# A two-helix minibinder against an actinomycete DUF2236 protein

We start with a 79-residue binder that lays two helices against a largely helical patch of its target, a DUF2236 domain-containing protein from Actinomycetota. Every structure and binding change here is a computer's prediction, not an observation.

The target: MRCTGGTGILDPVTVPDPPFPLAPPSEPDPGLFGPDSITWRIHGDPSMVLGGLRALVFQALHPLAMAAVAKFSNYREDPWGRLFRTAEYIARVTYGTTQEAREAGSRVRAVHARLSGVEAESGIAYQVSDPHLLRWVHCAEVGSFLTAYQRCGGRLTRDEADAYVSEQMVAAELVGLEPATVPATVAELRDYEQRMQPELRVTQEARRALWFILWPPMPLPARPGWATIACVAFGLLPRWARAMYGLPFTLTAHPGTDLAALLTGRSLRAVVGLVPSTIRDSPARKAAFERVGSAPGPR

The starting binder: MSKKEKKKEKEKRFKLLKKALDHLSKSIKLGQTFVILDVERKTGDPKLVKKLIKFFKEWNKSVKFIFSYIIKESKKEIK

Predicted starting complex, target first:
Amino acid sequence: MRCTGGTGILDPVTVPDPPFPLAPPSEPDPGLFGPDSITWRIHGDPSMVLGGLRALVFQALHPLAMAAVAKFSNYREDPWGRLFRTAEYIARVTYGTTQEAREAGSRVRAVHARLSGVEAESGIAYQVSDPHLLRWVHCAEVGSFLTAYQRCGGRLTRDEADAYVSEQMVAAELVGLEPATVPATVAELRDYEQRMQPELRVTQEARRALWFILWPPMPLPARPGWATIACVAFGLLPRWARAMYGLPFTLTAHPGTDLAALLTGRSLRAVVGLVPSTIRDSPARKAAFERVGSAPGPR
Amino acid sequence: MSKKEKKKEKEKRFKLLKKALDHLSKSIKLGQTFVILDVERKTGDPKLVKKLIKFFKEWNKSVKFIFSYIIKESKKEIK
Repeated sequence: MRCTGGTGILDPVTVPDPPFPLAPPSEPDPGLFGPDSITWRIHGDPSMVLGGLRALVFQALHPLAMAAVAKFSNYREDPWGRLFRTAEYIARVTYGTTQEAREAGSRVRAVHARLSGVEAESGIAYQVSDPHLLRWVHCAEVGSFLTAYQRCGGRLTRDEADAYVSEQMVAAELVGLEPATVPATVAELRDYEQRMQPELRVTQEARRALWFILWPPMPLPARPGWATIACVAFGLLPRWARAMYGLPFTLTAHPGTDLAALLTGRSLRAVVGLVPSTIRDSPARKAAFERVGSAPGPR
Repeated sequence: MSKKEKKKEKEKRFKLLKKALDHLSKSIKLGQTFVILDVERKTGDPKLVKKLIKFFKEWNKSVKFIFSYIIKESKKEIK
């Protein structure tokens, strides 16, 4: 087979001569979102650690999504590596050039296309590329980043919160979802979450994943600090979601723990935001602001 | 900004950091209190409640150590 046939020469002039003198390098590429986006504001905020953890425990409530994670993510052997790889993907999509973001999305789509399995408790087969599953993962993630930002003291108008949800339709497209099939507003996002509740169930894998998030392998002196962060992230889930995990987690479904999680999350965000910036600023965010010639906004 | 203004801003941020750590400590203890009360209400098991109180006491010692470290390292940045 050769293509010969298509020799490919689609047009005699495939590479035009450069003009002289040569033009300067192309203008900086702000990427898919840019420095004025709500996405850069939220994804650069200290609340993202809490949002990321909330997303993981929320996503785990879908039995098929959790089954895929358990089979393919290696999270029990390398929970920190999974967390880092997820954070790296989000950073590349958020702060990368348009090309970097699209390449990252293309790699994820290629991987998803090859992955399938059977959920052990139900016997239901799944494809990781199934738009129904991808939509749940996307919406749980977007909703978690938004909730963590707002609950931990980040300020957004109603229009700005809606803009964030709408902006994230581009991230859905990167993983193979049609933008018209995902929520475009906060109201639509919350309605979607409610409609999905009948499908949600805490499997043995979800329960195991929750314990790994709360009690990962780490040095003993660091465990109470991490456990505090993880408990706050869990406390940012809706009460119905926390209650689904059963004892002892049902014990955290008290209105007083809602208030405590709110206050703890706000205090934690303030602490991280007040630590000198040379320690906490991500390389990807710093590089993106330098690329577009903008100063980072206040945190 | 002048050198004097930059140092004054660093001192202001450090004062705010200490206040934020104090608020964080109080909110952690508040959450622990509600967990203890909820366990007592739902189980009625005083032995479990005593164990939980003891567990949180040790938890808070570790948190206090971490907060002291953060304060110490952040104070170096003012100089």

The binder's first helix runs along the target from Leu274 to His254, presenting mostly nonpolar side chains, with hydrogen bonds from Arg13 and Ser27. Its second helix sets Trp59 against the target's Pro224, Ala227 and Thr228. Residues numbered above 200 always belong to the target, and mutations to the binder. Each candidate is built on the best design so far, the incumbent, and compared with it.

## Around the target's two threonines

Our first candidate combines S27W and W59L. Ser27 hydrogen-bonds to Thr264 and touches Leu263, while Trp59 both rests on Thr228 and hydrogen-bonds to it. Swapping in the pair is predicted to leave a weaker binder. It has no reliable placement on the target. Crowding at 27 or the missing ring at 59 could be responsible.

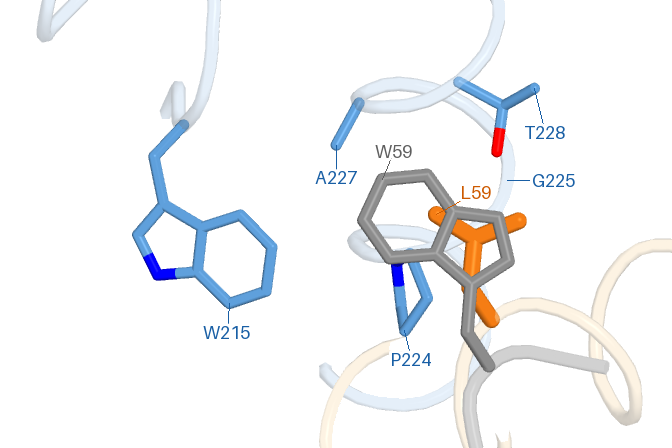
W59L beside target Trp215, Pro224, Ala227 and Thr228, with the old side chain gray, the new one orange and target residues blue. In every panel, a dashed line is a polar contact in that particular model; the discussion ignores those that don't recur across predictions.

Next come L16K and W59Y, replacing a leucine that leans on Leu274 and that same tryptophan. Against the incumbent, predicted binding is about a tie. Lys16 still touches Leu274, and Tyr59 lies on Pro224 and hydrogen-bonds to its backbone and to Thr228, though Ser27 loses its backbone bond. Tyrosine plausibly substitutes because it too offers a ring and a donor. The incumbent stays.

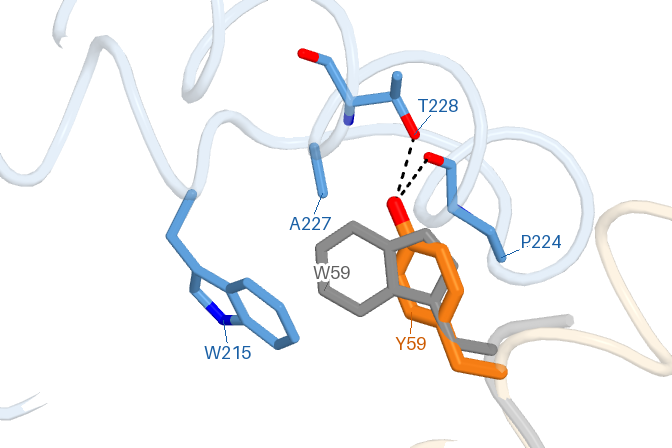
W59Y with target Trp215, Pro224, Ala227 and Thr228.

Now take S27A alone, removing the hydroxyl that bonds to Thr264. Put simply, the binder is expected to stick less tightly. Its position becomes uncertain. Since alanine adds no bulk, the hydroxyl itself probably matters.

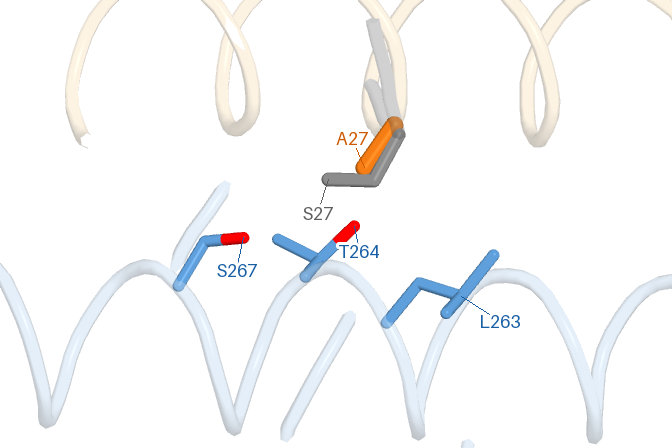
S27A with target Leu263, Thr264 and Ser267.

## Along the first helix

We pair I28V with F34W, where Ile28 meets Thr228 and Phe34 covers Gly256. In the model, this hurts binding. No dependable arrangement emerges. Valine may fall short of the threonine, or tryptophan may be too large for its site.

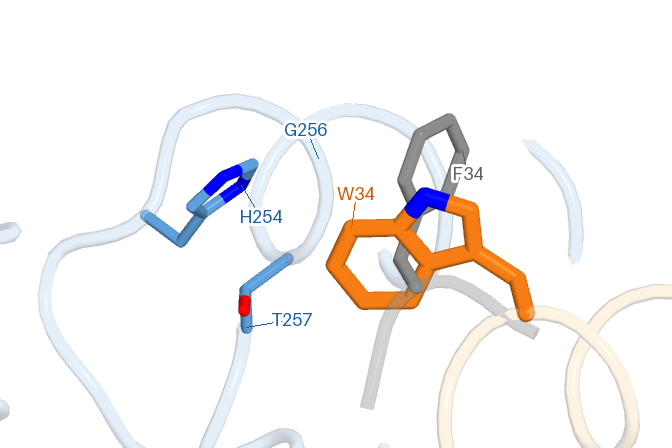
F34W with target His254, Gly256 and Thr257.

L17Q and F34E change the leucine against Val271 and Leu274, and the ring over Gly256. Predicted binding is weaker. The binder finds no convincing fit, perhaps because polar groups lose their water at these contacts without gaining partners.

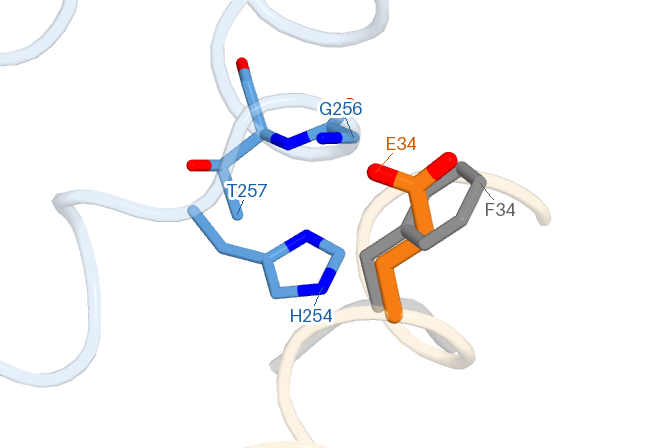
F34E, overlaid on the earlier design's pose, with target His254, Gly256 and Thr257.

H23L alters a histidine that only grazes Ser267. It is a computed gain for binding, and becomes the incumbent. Leu23 hardly touches Ser267 either. Elsewhere, Ser62 gains a hydrogen bond to the Pro221 backbone and Glu77 one to Thr278, while Ser27 loses its backbone bond. The local contacts don't explain the gain, though leucine may stabilize the helix.

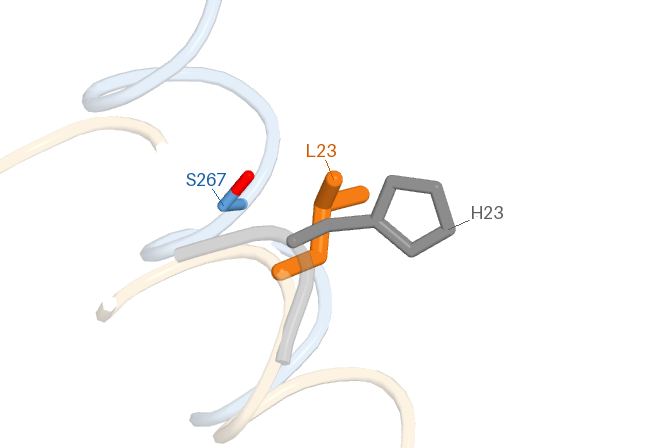
H23L with target Ser267.

With I28E, we put an acid in place of the isoleucine against Thr228. The swap is predicted to leave a far weaker binder. The model cannot place it with confidence, and the likely cost is burying a charge where a hydrocarbon sat.

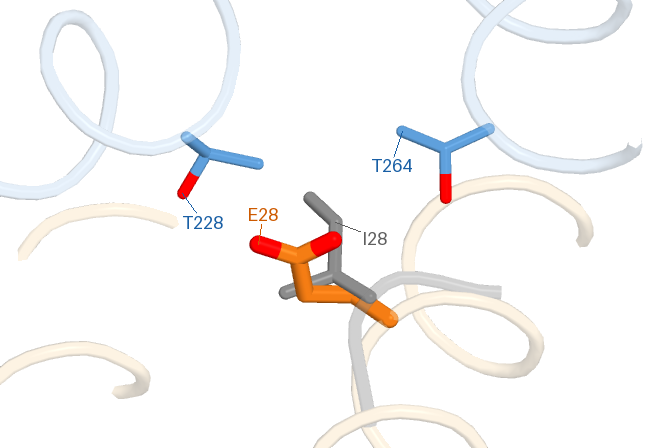
I28E, overlaid on the earlier design's pose, with target Thr228 and Thr264.

Consider L16A with L24R. Leu16 touches Leu274, and Leu24 nestles among Thr264, Ser267, Leu268 and Val271. The predicted advantage goes to the incumbent, by a wide margin. The complex is left poorly defined. A long, charged arginine in that enclosed site is the natural suspect, but shortening residue 16 may contribute.

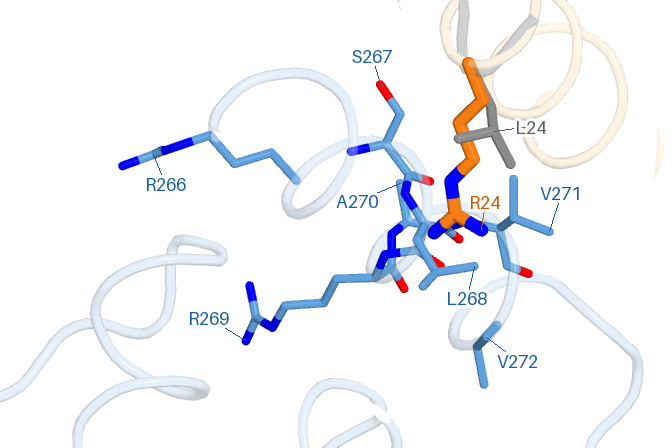
L24R, overlaid on the earlier design's pose, with target Ser267, Leu268, Ala270 and Val271.

## Across both helices

L17V and W59S shrink the leucine on Val271 and Leu274 and the tryptophan spanning Pro224, Ala227 and Thr228. The binder is expected to hold much less tightly. It has no settled position, presumably because both helices give up packing surface.

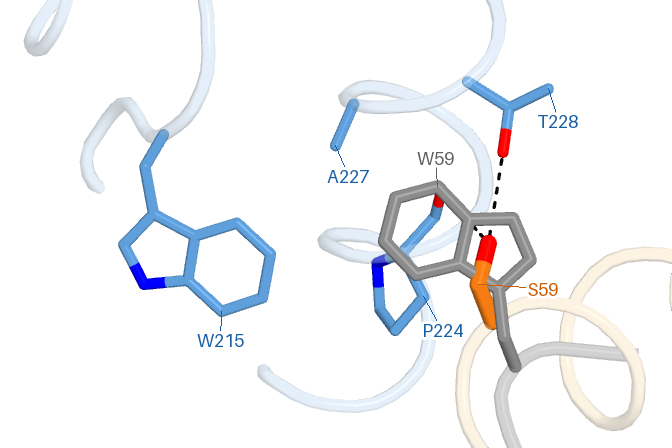
W59S with target Trp215, Pro224, Ala227 and Thr228.

Then we have F34V and I66W. In the incumbent, Phe34 contacts His254, Gly256 and Thr257, and Ile66 contacts Ala222. The model finds that the pair helps binding, so both carry forward. Val34 keeps only Gly256, while Trp66 lies against Ala222 and hydrogen-bonds to its backbone, as isoleucine's side chain cannot. That bond may help, or a compact nonpolar residue may suit position 34; we can't divide the credit.

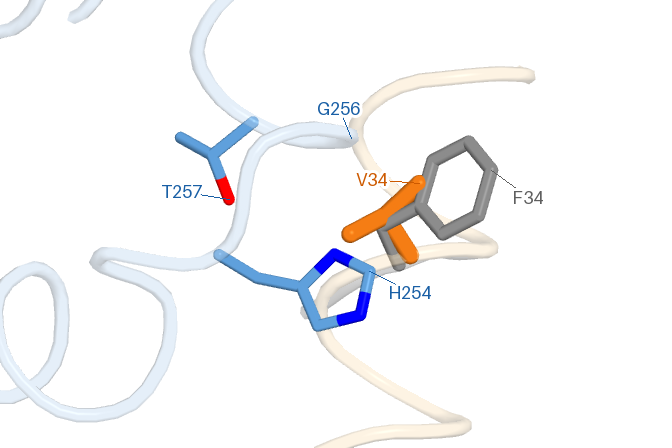
F34V with target His254, Gly256 and Thr257.

## Near the target's Val271 and Leu274

L17V now comes with A20P. Both original residues touch Val271, with Leu17 also reaching Leu274 and Ala20 reaching Ala270. Predicted binding is much weaker. No trustworthy pose results. Proline lacks the backbone hydrogen a helix needs and may kink it here, while valine shortens the neighboring contact.

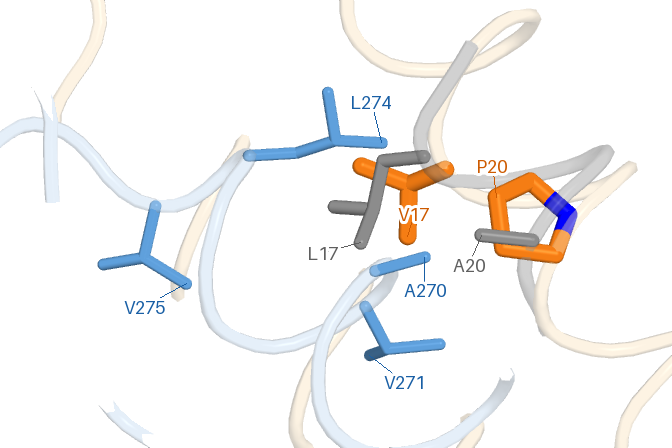
A20P and L17V with target Ala270, Val271, Leu274 and Val275.

The next candidate carries R13N and W59M. Arg13 hydrogen-bonds to the backbone of Gly273 and Leu274, and Trp59 to Thr228 and the Pro224 backbone. This is a large computed loss. The binder's placement is unresolved. Asparagine may be too short to reach, and methionine supplies neither ring nor donor.

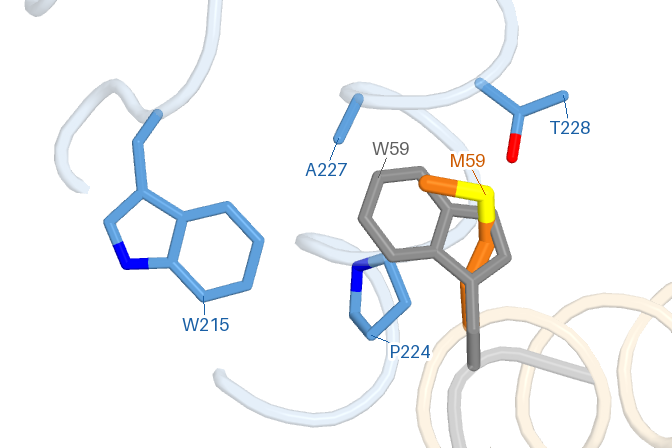
W59M with target Trp215, Pro224, Ala227 and Thr228.

L17M and S74N replace the leucine on Val271 and Leu274 and a serine against Pro276. Swapping them in should, by prediction, leave a far weaker binder. There is no clear binding geometry to read. Leucine's shape may matter beyond its greasiness, although Asn74 could equally be the problem.

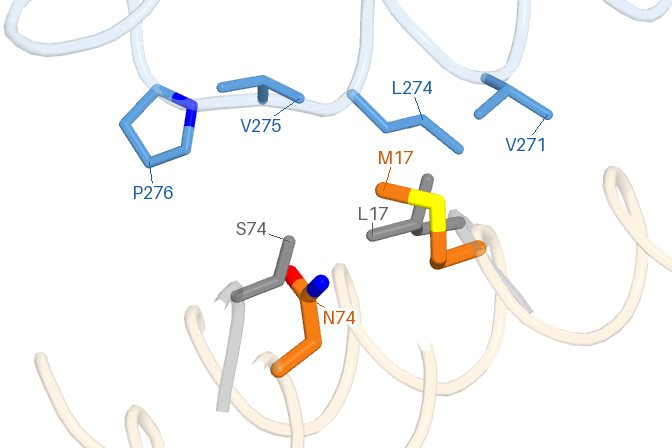
L17M and S74N with target Val271, Leu274, Val275 and Pro276.

I70M changes an isoleucine that just brushes Val275. The modelled advantage lies with the incumbent. Met70 skims both Val271 and Val275 without packing firmly, and such faint contacts don't account for the loss.

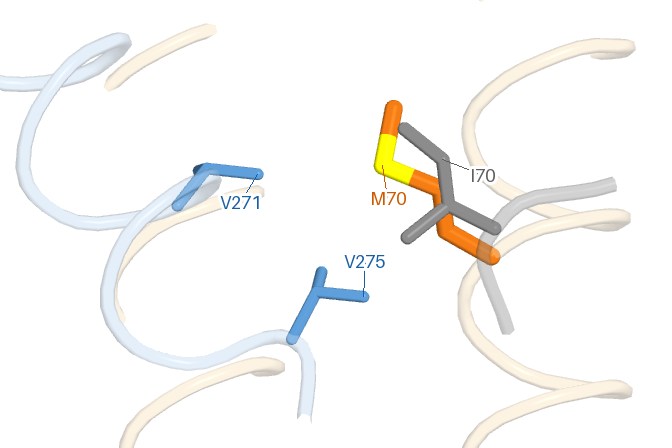
I70M with target Val271 and Val275.

## The patches around target Leu251 and Pro221

We turn to V35F and D38S, at positions with no steady target contact in the incumbent. Together they are expected to make the binder stick more tightly, and both are kept. Phe35 reaches Leu251 and Thr252. Ser38 touches Leu251 and hydrogen-bonds to its backbone and to His254. The pair probably works by extending the interface, though neither mutation is tested alone.

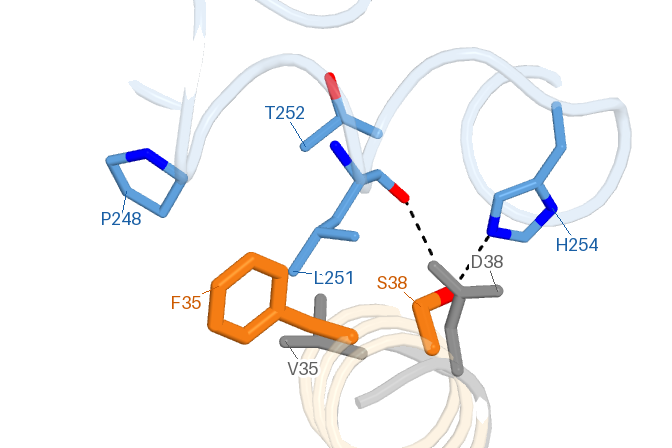
D38S and V35F with target Pro248, Leu251, Thr252 and His254.

S62Q lengthens a serine that touches Pro224 and hydrogen-bonds to the Pro221 backbone. In the calculation it helps binding, and becomes the incumbent. Gln62 drops that bond but lies against both prolines, while Ser38 stops packing on Leu251. Covering the proline rings may be worth more than the bond.

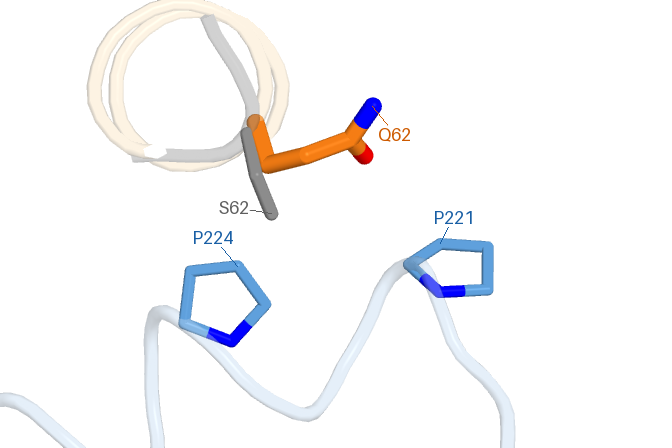
S62Q with target Pro221 and Pro224.

## What this target wants

The best design overall carries H23L, F34V, V35F, D38S, S62Q and I66W. It has a confidently modelled interface and is predicted to bind far better than the start.

Its sequence: MSKKEKKKEKEKRFKLLKKALDLLSKSIKLGQTVFILSVERKTGDPKLVKKLIKFFKEWNKQVKFWFSYIIKESKKEIK

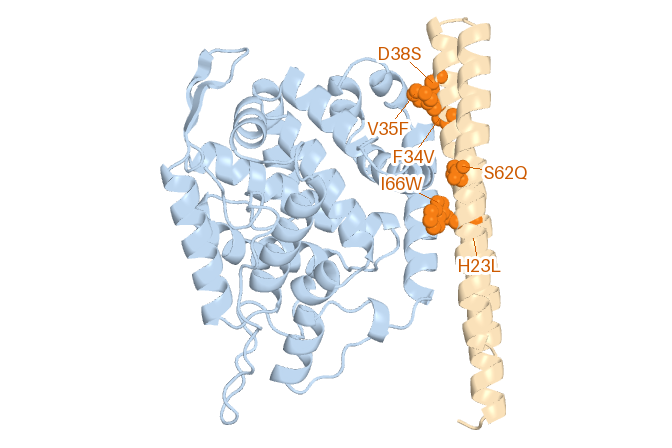
The final complex, with the target pale blue, the binder pale orange and side chains that differ from the start as orange spheres.

The predictions favor a nonpolar stripe on the binder's first helix: Leu17, Ala20, Leu21 and Leu24 against the target surface from Thr264 to Leu274, and Ile28 against Thr228. Within it, they favor a small hydroxyl at 27 for Thr264. At one end, Arg13 reaches the target backbone; at the other, compact Val34, aromatic Phe35 and polar Ser38 engage the stretch from Pro248 to Gly256.

On the second helix, they favor an aromatic hydrogen-bond donor at 59, with glutamine at 62 and tryptophan at 66 beside the target's prolines. Leucine is preferred over histidine at 23, and isoleucine over methionine at 70, though neither makes much contact.

The clearest things to avoid are an acid at 28 and losing the hydroxyl at 27. Paired mutations also argue, less directly, against charge at 24 or 34, proline at 20, replacing Leu17, and giving up the ring at 59.